# Reading a nanobody interface on a Nocardia recombinase

The surface this nanobody covers combines a helix edge, a stretch of strand and neighbouring loops, with exposed backbone lying among aromatic and charged side chains. It belongs to a resolvase/invertase-type recombinase catalytic domain-containing protein from Nocardia mangyaensis. The structures and binding effects described here, however plausible, are computed and have not been measured.

Target sequence: MKPTAIGYLRSDISGTAQNWDEIRIRSLAKRYGYDLAKTIVCTPRTSDPITRLITTAHRTAAETVFTPHLAHLGTELPNALIRTCDVITVNDENTYARTYFVFASPTVIT

Starting nanobody: DVQLQESGGGLVQAGGSLRLSCAASGSILSLHRIGWWRQAPGKEREFVARINREGKIDLADSVKGRFTISIDSAENTLALQMNRLKPEDTAVYYCFAVLGTNYWGQGTQVTVSS

Predicted structure:
């Protein structure tokens, strides 16, 4: 069974490219071997969007979040999110690996 | 930087087997989502197999039951055992890993003839 992923974007950051961003998220998730459960679309008015994202990731058992680029997640990659899931940026196809407590990766913390 | 080097590609008849190997410059156990991708002529590069942290293995549907992925930590290598090969498995196979960012090998050609 394929692992689950979800997409995430801010509509105000995607702007007129939002439909393309959603399509590219779905396409990249498929190429990366994920079942994309849904894409969360937030606005500046969305209350606590990172908490909503994390809650949705738990509810769907998602291992990975796809987003067009990191700016959608804020000024920096949220610690609470990266402790829950990998994050993949679609624009540059980069992976930010989930972080664990020290015991979860005892040999390497970088 | 992580350097990844594939080996073991070649020409094989349909129904045959090949074993690919990927050597890593640093400790392979420190790498995340280490695995194999492939690109057939005229197609996008696609996921084949990977090992996540905690040893969970993901396989593409097209290769389930035919391909096996493994790590030999003593040799510091990743392997892909490919059985019951089909012409549609013809592709360049890439080793892939994450350490802060994505790293790709240069690729090894696998050609499956009828």
């Amino acid at each position: 069974m394929k692992p689950t992923a979800i997409g995430y974007l801010r509509s105000d950051i995607s702007g007129t490219a939002q439909n393309w961003d959603e399509i590219r998220i779905r396409s990249l998730a498929k190429r990366y071997g994920y079942d994309l459960a849904k894409t969360i679309v937030c606005t500046p008015r969305t209350s606590d969007p990172i908490t909503r994202l994390i809650t949705t990731a738990h509810r769907t058992a998602a291992e990975t979040v796809f987003t067009p680029h990191l700016a959608h997640l804020g000024t920096e990659l949220p610690n609470a999110l990266i402790r829950t899931c990998d994050v993949i940026t679609v624009n540059d196809e980069n992976t930010y690996a989930r972080t664990y407590f020290v015991f979860a990766s005892p040999t390497v913390i970088t | 930087d992580v350097q990844l080097q594939e080996s073991g590609g070649g020409l094989v008849q349909a129904g045959g087997s090949l074993r690919l190997s990927c050597a890593a410059s640093g400790s392979i156990l420190s790498l995340h989502r280490i695995g194999w991708w492939r690109q057939a002529p005229g197609k996008e590069r696609e996921f084949v197999a990977r090992i996540n942290r905690e040893g969970k293995i993901d396989l593409a549907d097209s290769v389930k039951g035919r391909f096996t992925i493994s790590i030999d930590s003593a040799e510091n290598t990743l392997a892909l055992q490919m059985n019951r090969l089909k012409p549609e498995d013809t592709a360049v196979y890439y080793c892939f890993a994450v350490l802060g960012t994505n790293y790709w090998g240069q690729g090894t050609q696998v050609t499956v003839s009828s």

Numbering runs sequentially along each chain, without an antibody scheme. At the start, the nanobody's framework lies against target R31 and Y32, its CDR1 and CDR2 loops reach target Y34, E63 and D86, and CDR3 runs along target E93 to T95. Each step makes substitutions in the working design, the best nanobody so far.

## Step 1: T101Q

Problem: What is the expected effect of T101Q on binding?

Solution: It is expected to diminish binding. Binder T101, in CDR3, hydrogen-bonds to target N94, but the glutamine variant has no reliably modelled placement. Glutamine is also polar, so its extra length may be the difficulty. Threonine stays.

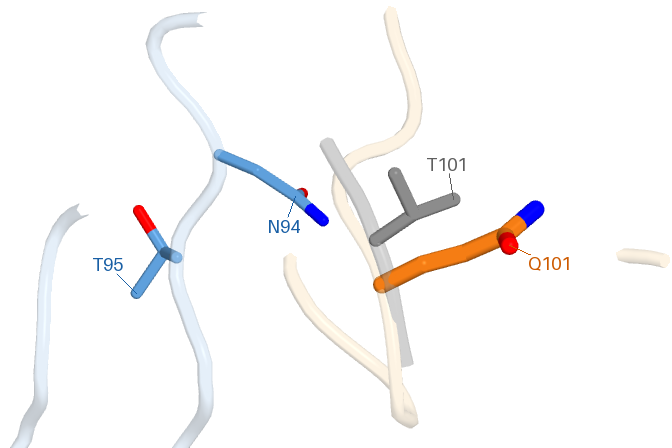
T101Q near target N94 and T95, with the old side chain gray, the new one orange and target residues blue. Throughout, dashed lines are the polar contacts of just the one model drawn; the discussion ignores those that don't recur across predictions.

## Step 2: N52D

Problem: Is the prediction for N52D tighter, looser or the same binding?

Solution: Tighter. Neither residue at this CDR2 position touches the target steadily. Elsewhere, binder E54 gains a salt bridge with target R98, while binder R33 stops resting against target D86. The added negative charge may act indirectly, by adjusting the loop. N52D joins the working design.

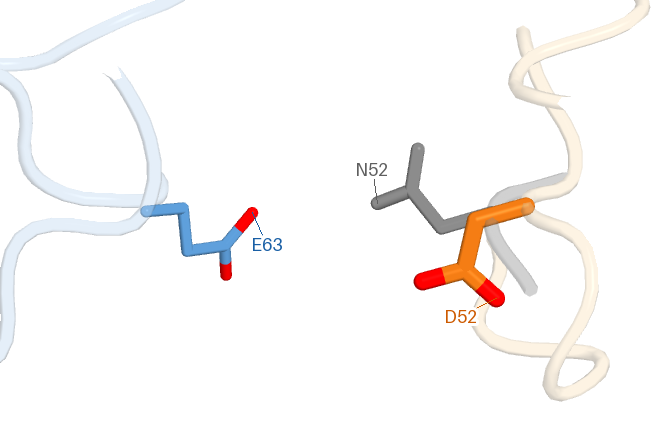
N52D shown with target E63.

## Step 3: N102K

Problem: Does N102K bring stronger predicted binding than the working design?

Solution: No, predicted binding weakens greatly. Binder N102 ties CDR3 to the target through hydrogen bonds with E93, N94 and T95, several involving backbone. With lysine, the complex becomes uncertain. A flexible amine probably cannot reproduce the amide's arrangement of donor and acceptor.

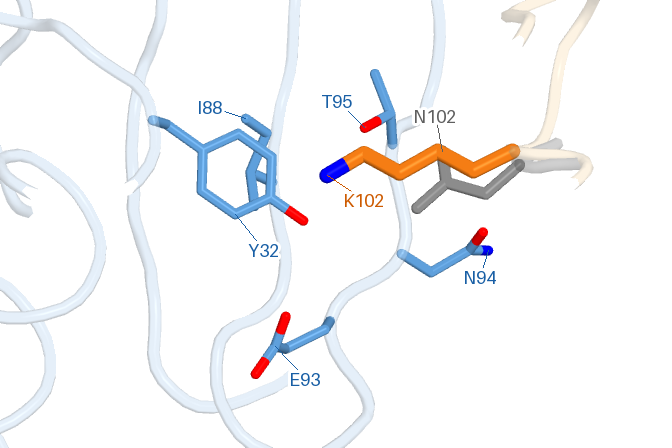
N102K laid onto the earlier design's pose, with target Y32, E93, N94 and T95.

## Step 4: D58S

Problem: How is D58S expected to affect binding?

Solution: It should diminish binding. Binder D58, in CDR2, rests on target P3, close to the like charge of target E63. Serine removes that charge but only grazes the proline. Binder G100 gains a backbone hydrogen bond with target A97, while binder R33 loses its salt bridge to target E63. Serine may be too small to cover the proline ring.

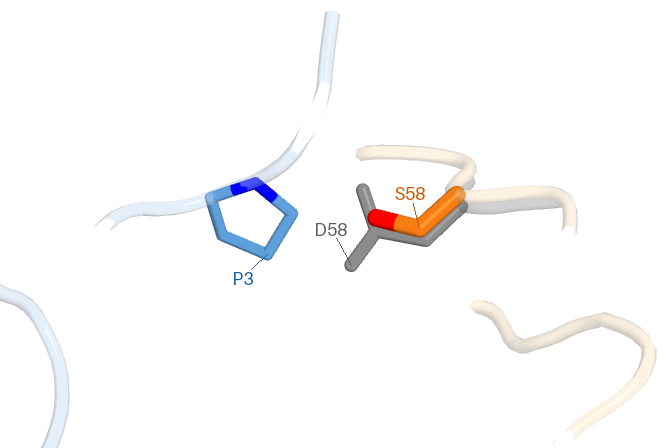
D58S beside target P3.

## Step 5: K56R

Problem: What is the computed verdict on K56R: tighter, looser or the same?

Solution: Much looser. Binder K56, in CDR2, forms a salt bridge with target E63. Arginine preserves the charge, yet no dependable binding mode emerges. Its broad guanidinium group may fit poorly where the smaller amine sits.

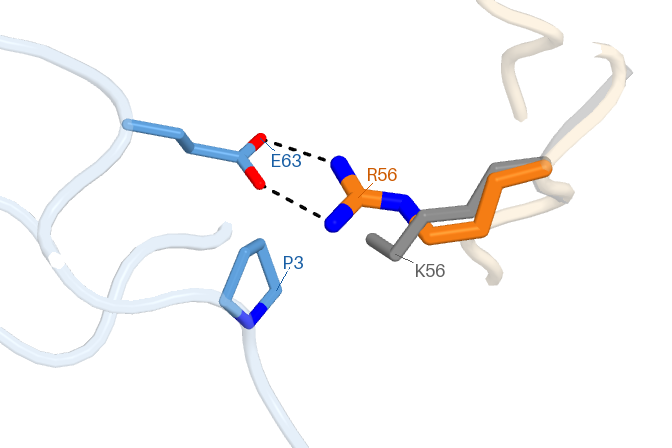
K56R with target P3 and E63.

## Step 6: N102L

Problem: Does N102L strengthen modelled binding?

Solution: No, it weakens sharply in the model. Leucine is about the size of asparagine but has no polar side-chain atoms to offer target E93 to T95, and the nanobody's position becomes uncertain. Matching size is apparently not enough.

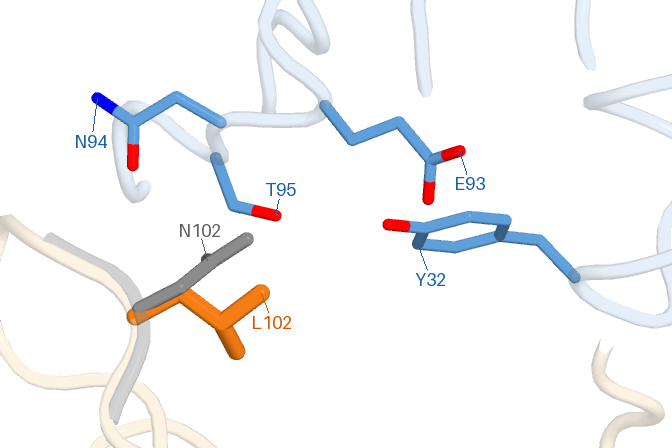
N102L overlaid on the earlier design's pose, near target Y32, E93, N94 and T95.

## Step 7: R53S and N102Q

Problem: What should we expect from R53S together with N102Q?

Solution: Greatly diminished binding is expected. Serine removes the long CDR2 side chain that lies against target Y100, while glutamine moves the CDR3 amide one carbon farther out. The pair yields no convincing complex, and this step cannot divide the blame.

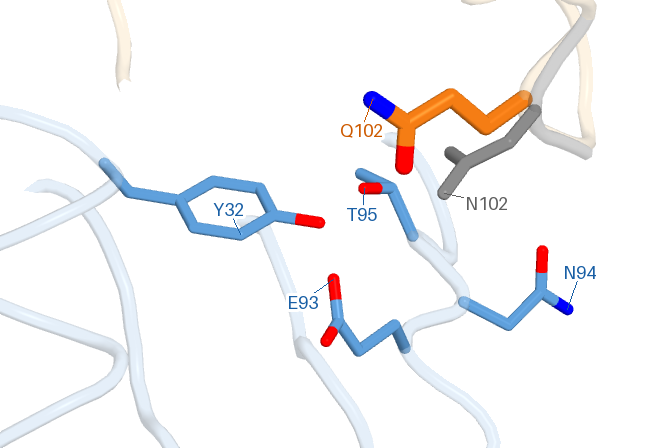
N102Q placed on the earlier design's pose, with target Y32, E93, N94 and T95.

## Step 8: H32F

Problem: Is H32F predicted to bind more tightly, more loosely or the same?

Solution: Far more loosely. Binder H32, in CDR1, hydrogen-bonds to target D86 and leans on target A97. Phenylalanine keeps a ring but has no nitrogen to donate that bond, which may explain why the variant finds no settled position.

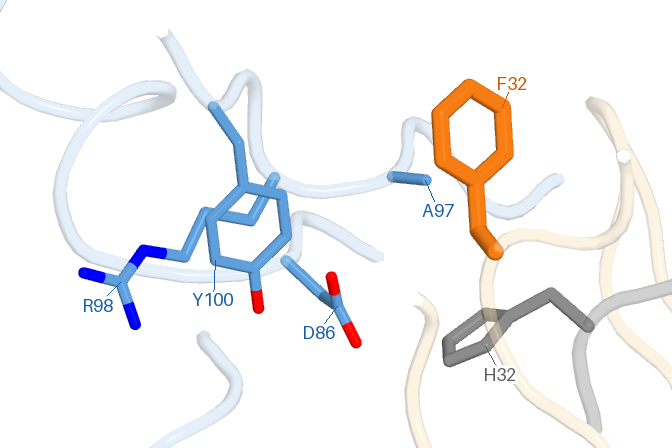
H32F among target D86, A97, R98 and Y100.

## Step 9: G100R

Problem: Does G100R improve on the working design's predicted binding?

Solution: Yes, stronger binding is predicted. Binder G100, in CDR3, only brushes target T95, whereas arginine forms a backbone-to-backbone hydrogen bond with target A97. Binder T101 trades its bond to target N94 for contact with target Y96, and binder R33 loses its links to target Y34 and E63.

Because the new bond uses backbone, the benefit may come from replacing flexible glycine more than from adding charge. G100R is carried forward.

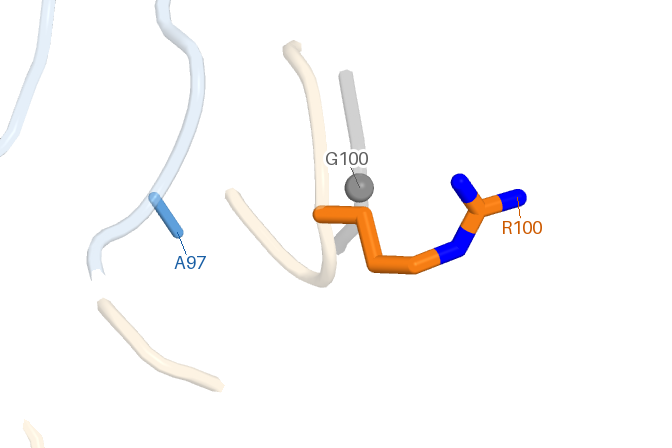
G100R beside target A97.

## Step 10: N102L

Problem: With G100R in place, what is the expected effect of N102L?

Solution: It is again expected to diminish binding greatly. Binder N102 still hydrogen-bonds along target E93 to T95, and leucine again leaves the complex unresolved. The nearby change does not seem to relieve the need for polarity.

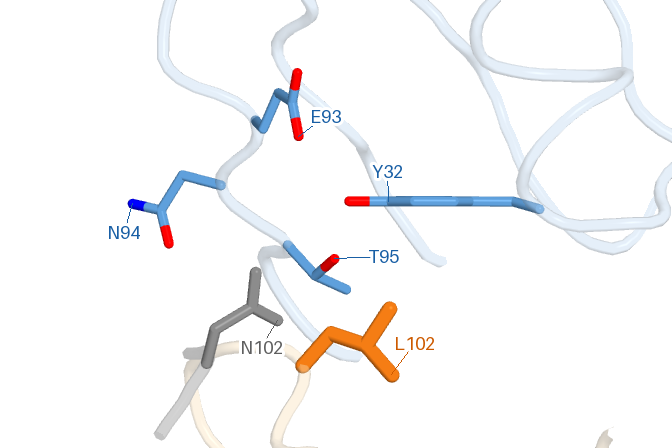
N102L with target Y32, E93, N94 and T95.

## Step 11: R50K

Problem: Does R50K come out tighter, looser or the same in the model?

Solution: Much looser. Binder R50, in CDR2, hydrogen-bonds to the backbone of target Y32 and lies against target Y34. Lysine merely skims those residues and target P3. Arginine's reach and flat, hydrogen-bonding tip probably matter beyond its charge.

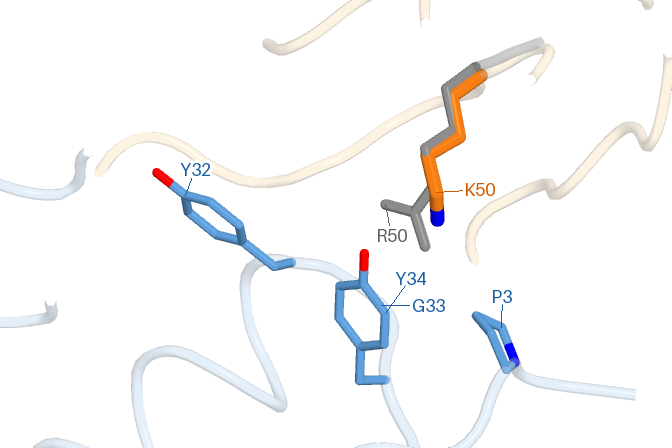
R50K near target P3, Y32, G33 and Y34.

## Step 12: F96V and N102S

Problem: Do F96V and N102S together bring stronger predicted binding?

Solution: Yes, predicted binding strengthens. Binder position 96, at the base of CDR3, makes no lasting target contact with either side chain. At 102, serine gives up asparagine's bond to target E93 but bonds to target N94 and T95, now pairing backbone to backbone with T95. Binder R45 gains a salt bridge with target E93.

The small hydroxyl may let the chains lie closer, though neither substitution can be credited alone. Both enter the working design.

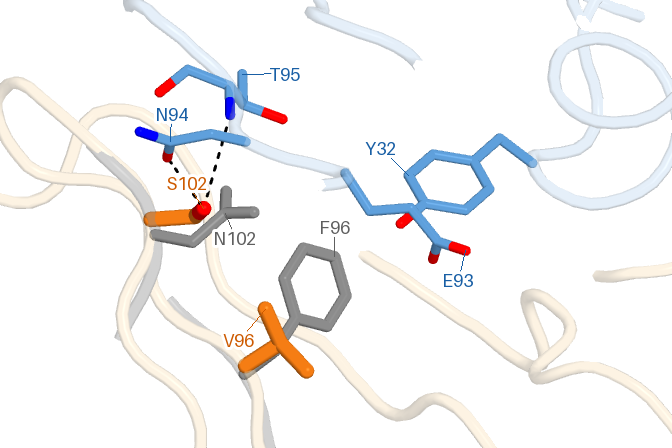
N102S and F96V, with target Y32, E93, N94 and T95.

## Step 13: D58L

Problem: What is D58L expected to do to binding?

Solution: It is expected to enhance binding. Binder D58 by now makes only glancing contact with target M1 and P3, while leucine settles onto P3. Binder R33 and R50 gain salt bridges with target E63. R50 also exchanges its earlier contacts for a hydrogen bond to target Y34, and binder F47 leaves target G33.

Serine also removed the charge, in an earlier design, and fared worse, so leucine's nonpolar bulk against proline probably matters. D58L is kept.

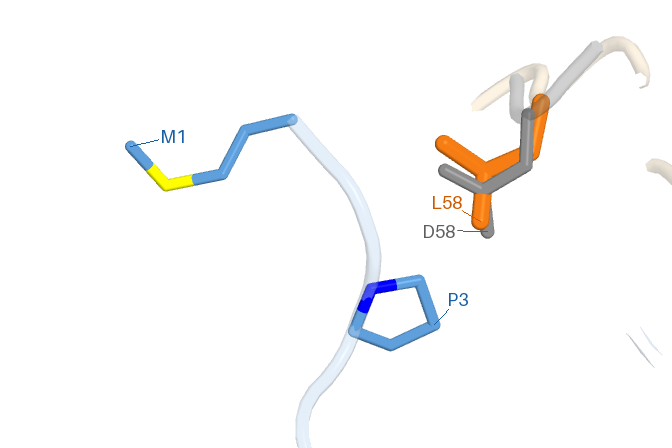
D58L beside target M1 and P3.

## Step 14: H32W

Problem: Is the prediction for H32W tighter, looser or unchanged?

Solution: Looser. Like histidine, tryptophan hydrogen-bonds to target D86 and touches target A97, and it also reaches target R98 and Y100. However, binder R33 loses its salt bridge with target E63, and binder S102 sits less snugly on target T95. The larger ring may displace other parts of the interface.

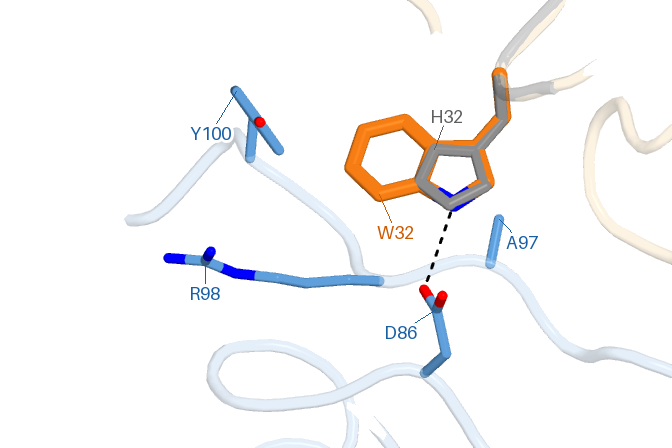
H32W among target D86, A97, R98 and Y100.

## Step 15: R50Y and V98T

Problem: Does combining R50Y with V98T strengthen computed binding?

Solution: No, computed binding weakens greatly, and no trustworthy complex emerges. Tyrosine cannot supply binder R50's salt bridge to target E63. Threonine puts a hydroxyl where binder V98, in CDR3, rests against target T95 and A97. Either substitution, or both, could be responsible.

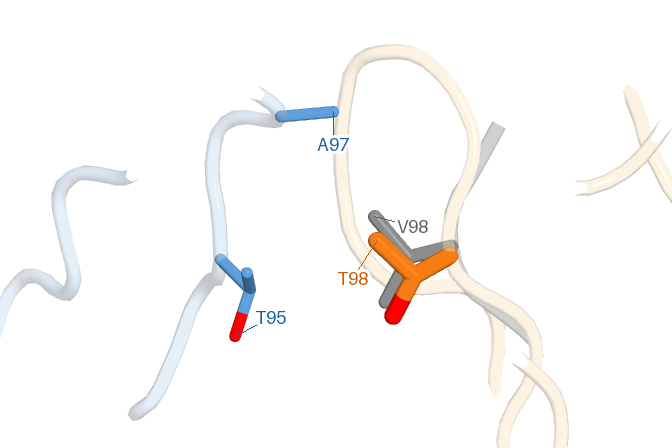
V98T superimposed on the earlier design's pose, with target T95 and A97.

## Step 16: S102V

Problem: What effect on binding do we expect from S102V?

Solution: A large loss is expected. Binder S102 uses both hydroxyl and backbone to hold target N94 and T95. Valine lacks the hydroxyl, and its branch may hinder the backbone pairing. The variant's placement is uncertain.

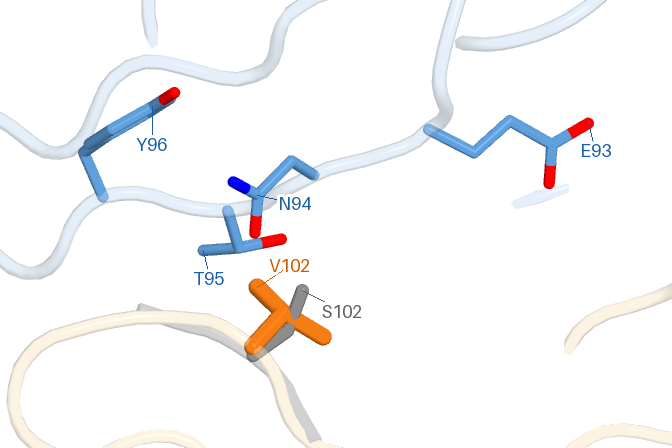
S102V laid onto the earlier design's pose, beside target E93 to Y96.

## Step 17: L58Y and S102R

Problem: What is the modelled verdict on L58Y with S102R: tighter, looser or the same?

Solution: About the same. Tyrosine covers target K2 as well as P3. Arginine loses serine's bonds to target N94 but bonds to target T95 and lies against target Y32. Binder R33, W37 and F47 gain contacts around target R31 to Y34, while binder R45 loses its salt bridge and binder V98 lifts away.

Gains and losses may balance. Position 102 can evidently hold a large residue in this combination, but the working design is unchanged.

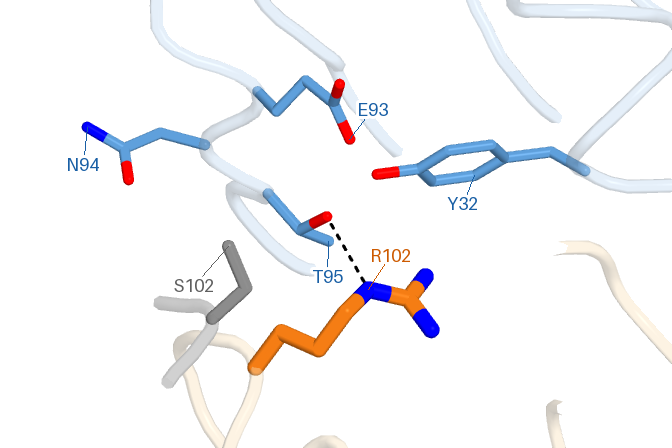
S102R with target Y32, E93, N94 and T95.

## Step 18: S102Q

Problem: Does S102Q give stronger predicted binding than the working design?

Solution: No, predicted binding weakens greatly. Glutamine keeps the backbone pairing with target T95 and reaches the backbone of target E93, but it touches target N94 without serine's hydrogen bonds. That loss may contribute, although the contacts do not explain so large a drop.

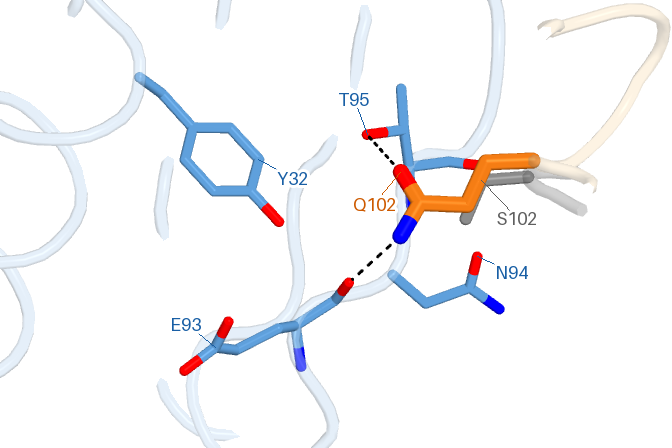
S102Q near target Y32, E93, N94 and T95.

## What this target wants from a binder

The best design overall carries N52D, D58L, F96V, G100R and N102S. Its interface is modelled with confidence, and its predicted binding is far better than that of the starting nanobody.

Final nanobody: DVQLQESGGGLVQAGGSLRLSCAASGSILSLHRIGWWRQAPGKEREFVARIDREGKILLADSVKGRFTISIDSAENTLALQMNRLKPEDTAVYYCVAVLRTSYWGQGTQVTVSS

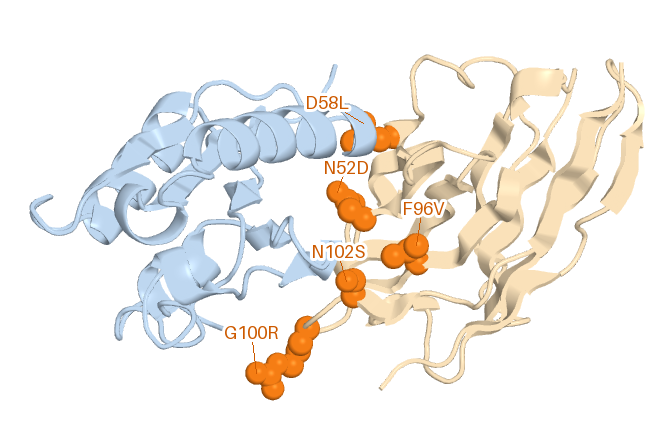
The final complex, with the target pale blue, the binder pale orange and side chains that differ from the start as orange spheres.

The predictions favor a CDR3 that pairs with the target's backbone at T95 and A97, through binder S102 and R100. Binder V98 and T101 add contact along the same stretch. Position 102 is the most clearly sensitive: serine, introduced with F96V, or asparagine suits it, while leucine, valine, lysine and glutamine fare badly. Arginine holds level there when paired with L58Y.

Around target E63 and D86, the predictions favor arginines at binder 33 and 50 and a compact hydrogen-bonding ring, histidine, at 32. Target P3 is best covered by a nonpolar side chain such as leucine at 58, and aspartate is favored at 52 despite making no steady contact. Framework residues W37, E44, R45 and F47 hold target R31 and Y32 in the model, though no step tests them.

The models argue against larger rings at binder 32, serine at 58, glutamine at 101, and exchanging lysine and arginine at 50 or 56. On this surface, keeping a charge or adding contact area does not by itself preserve predicted binding.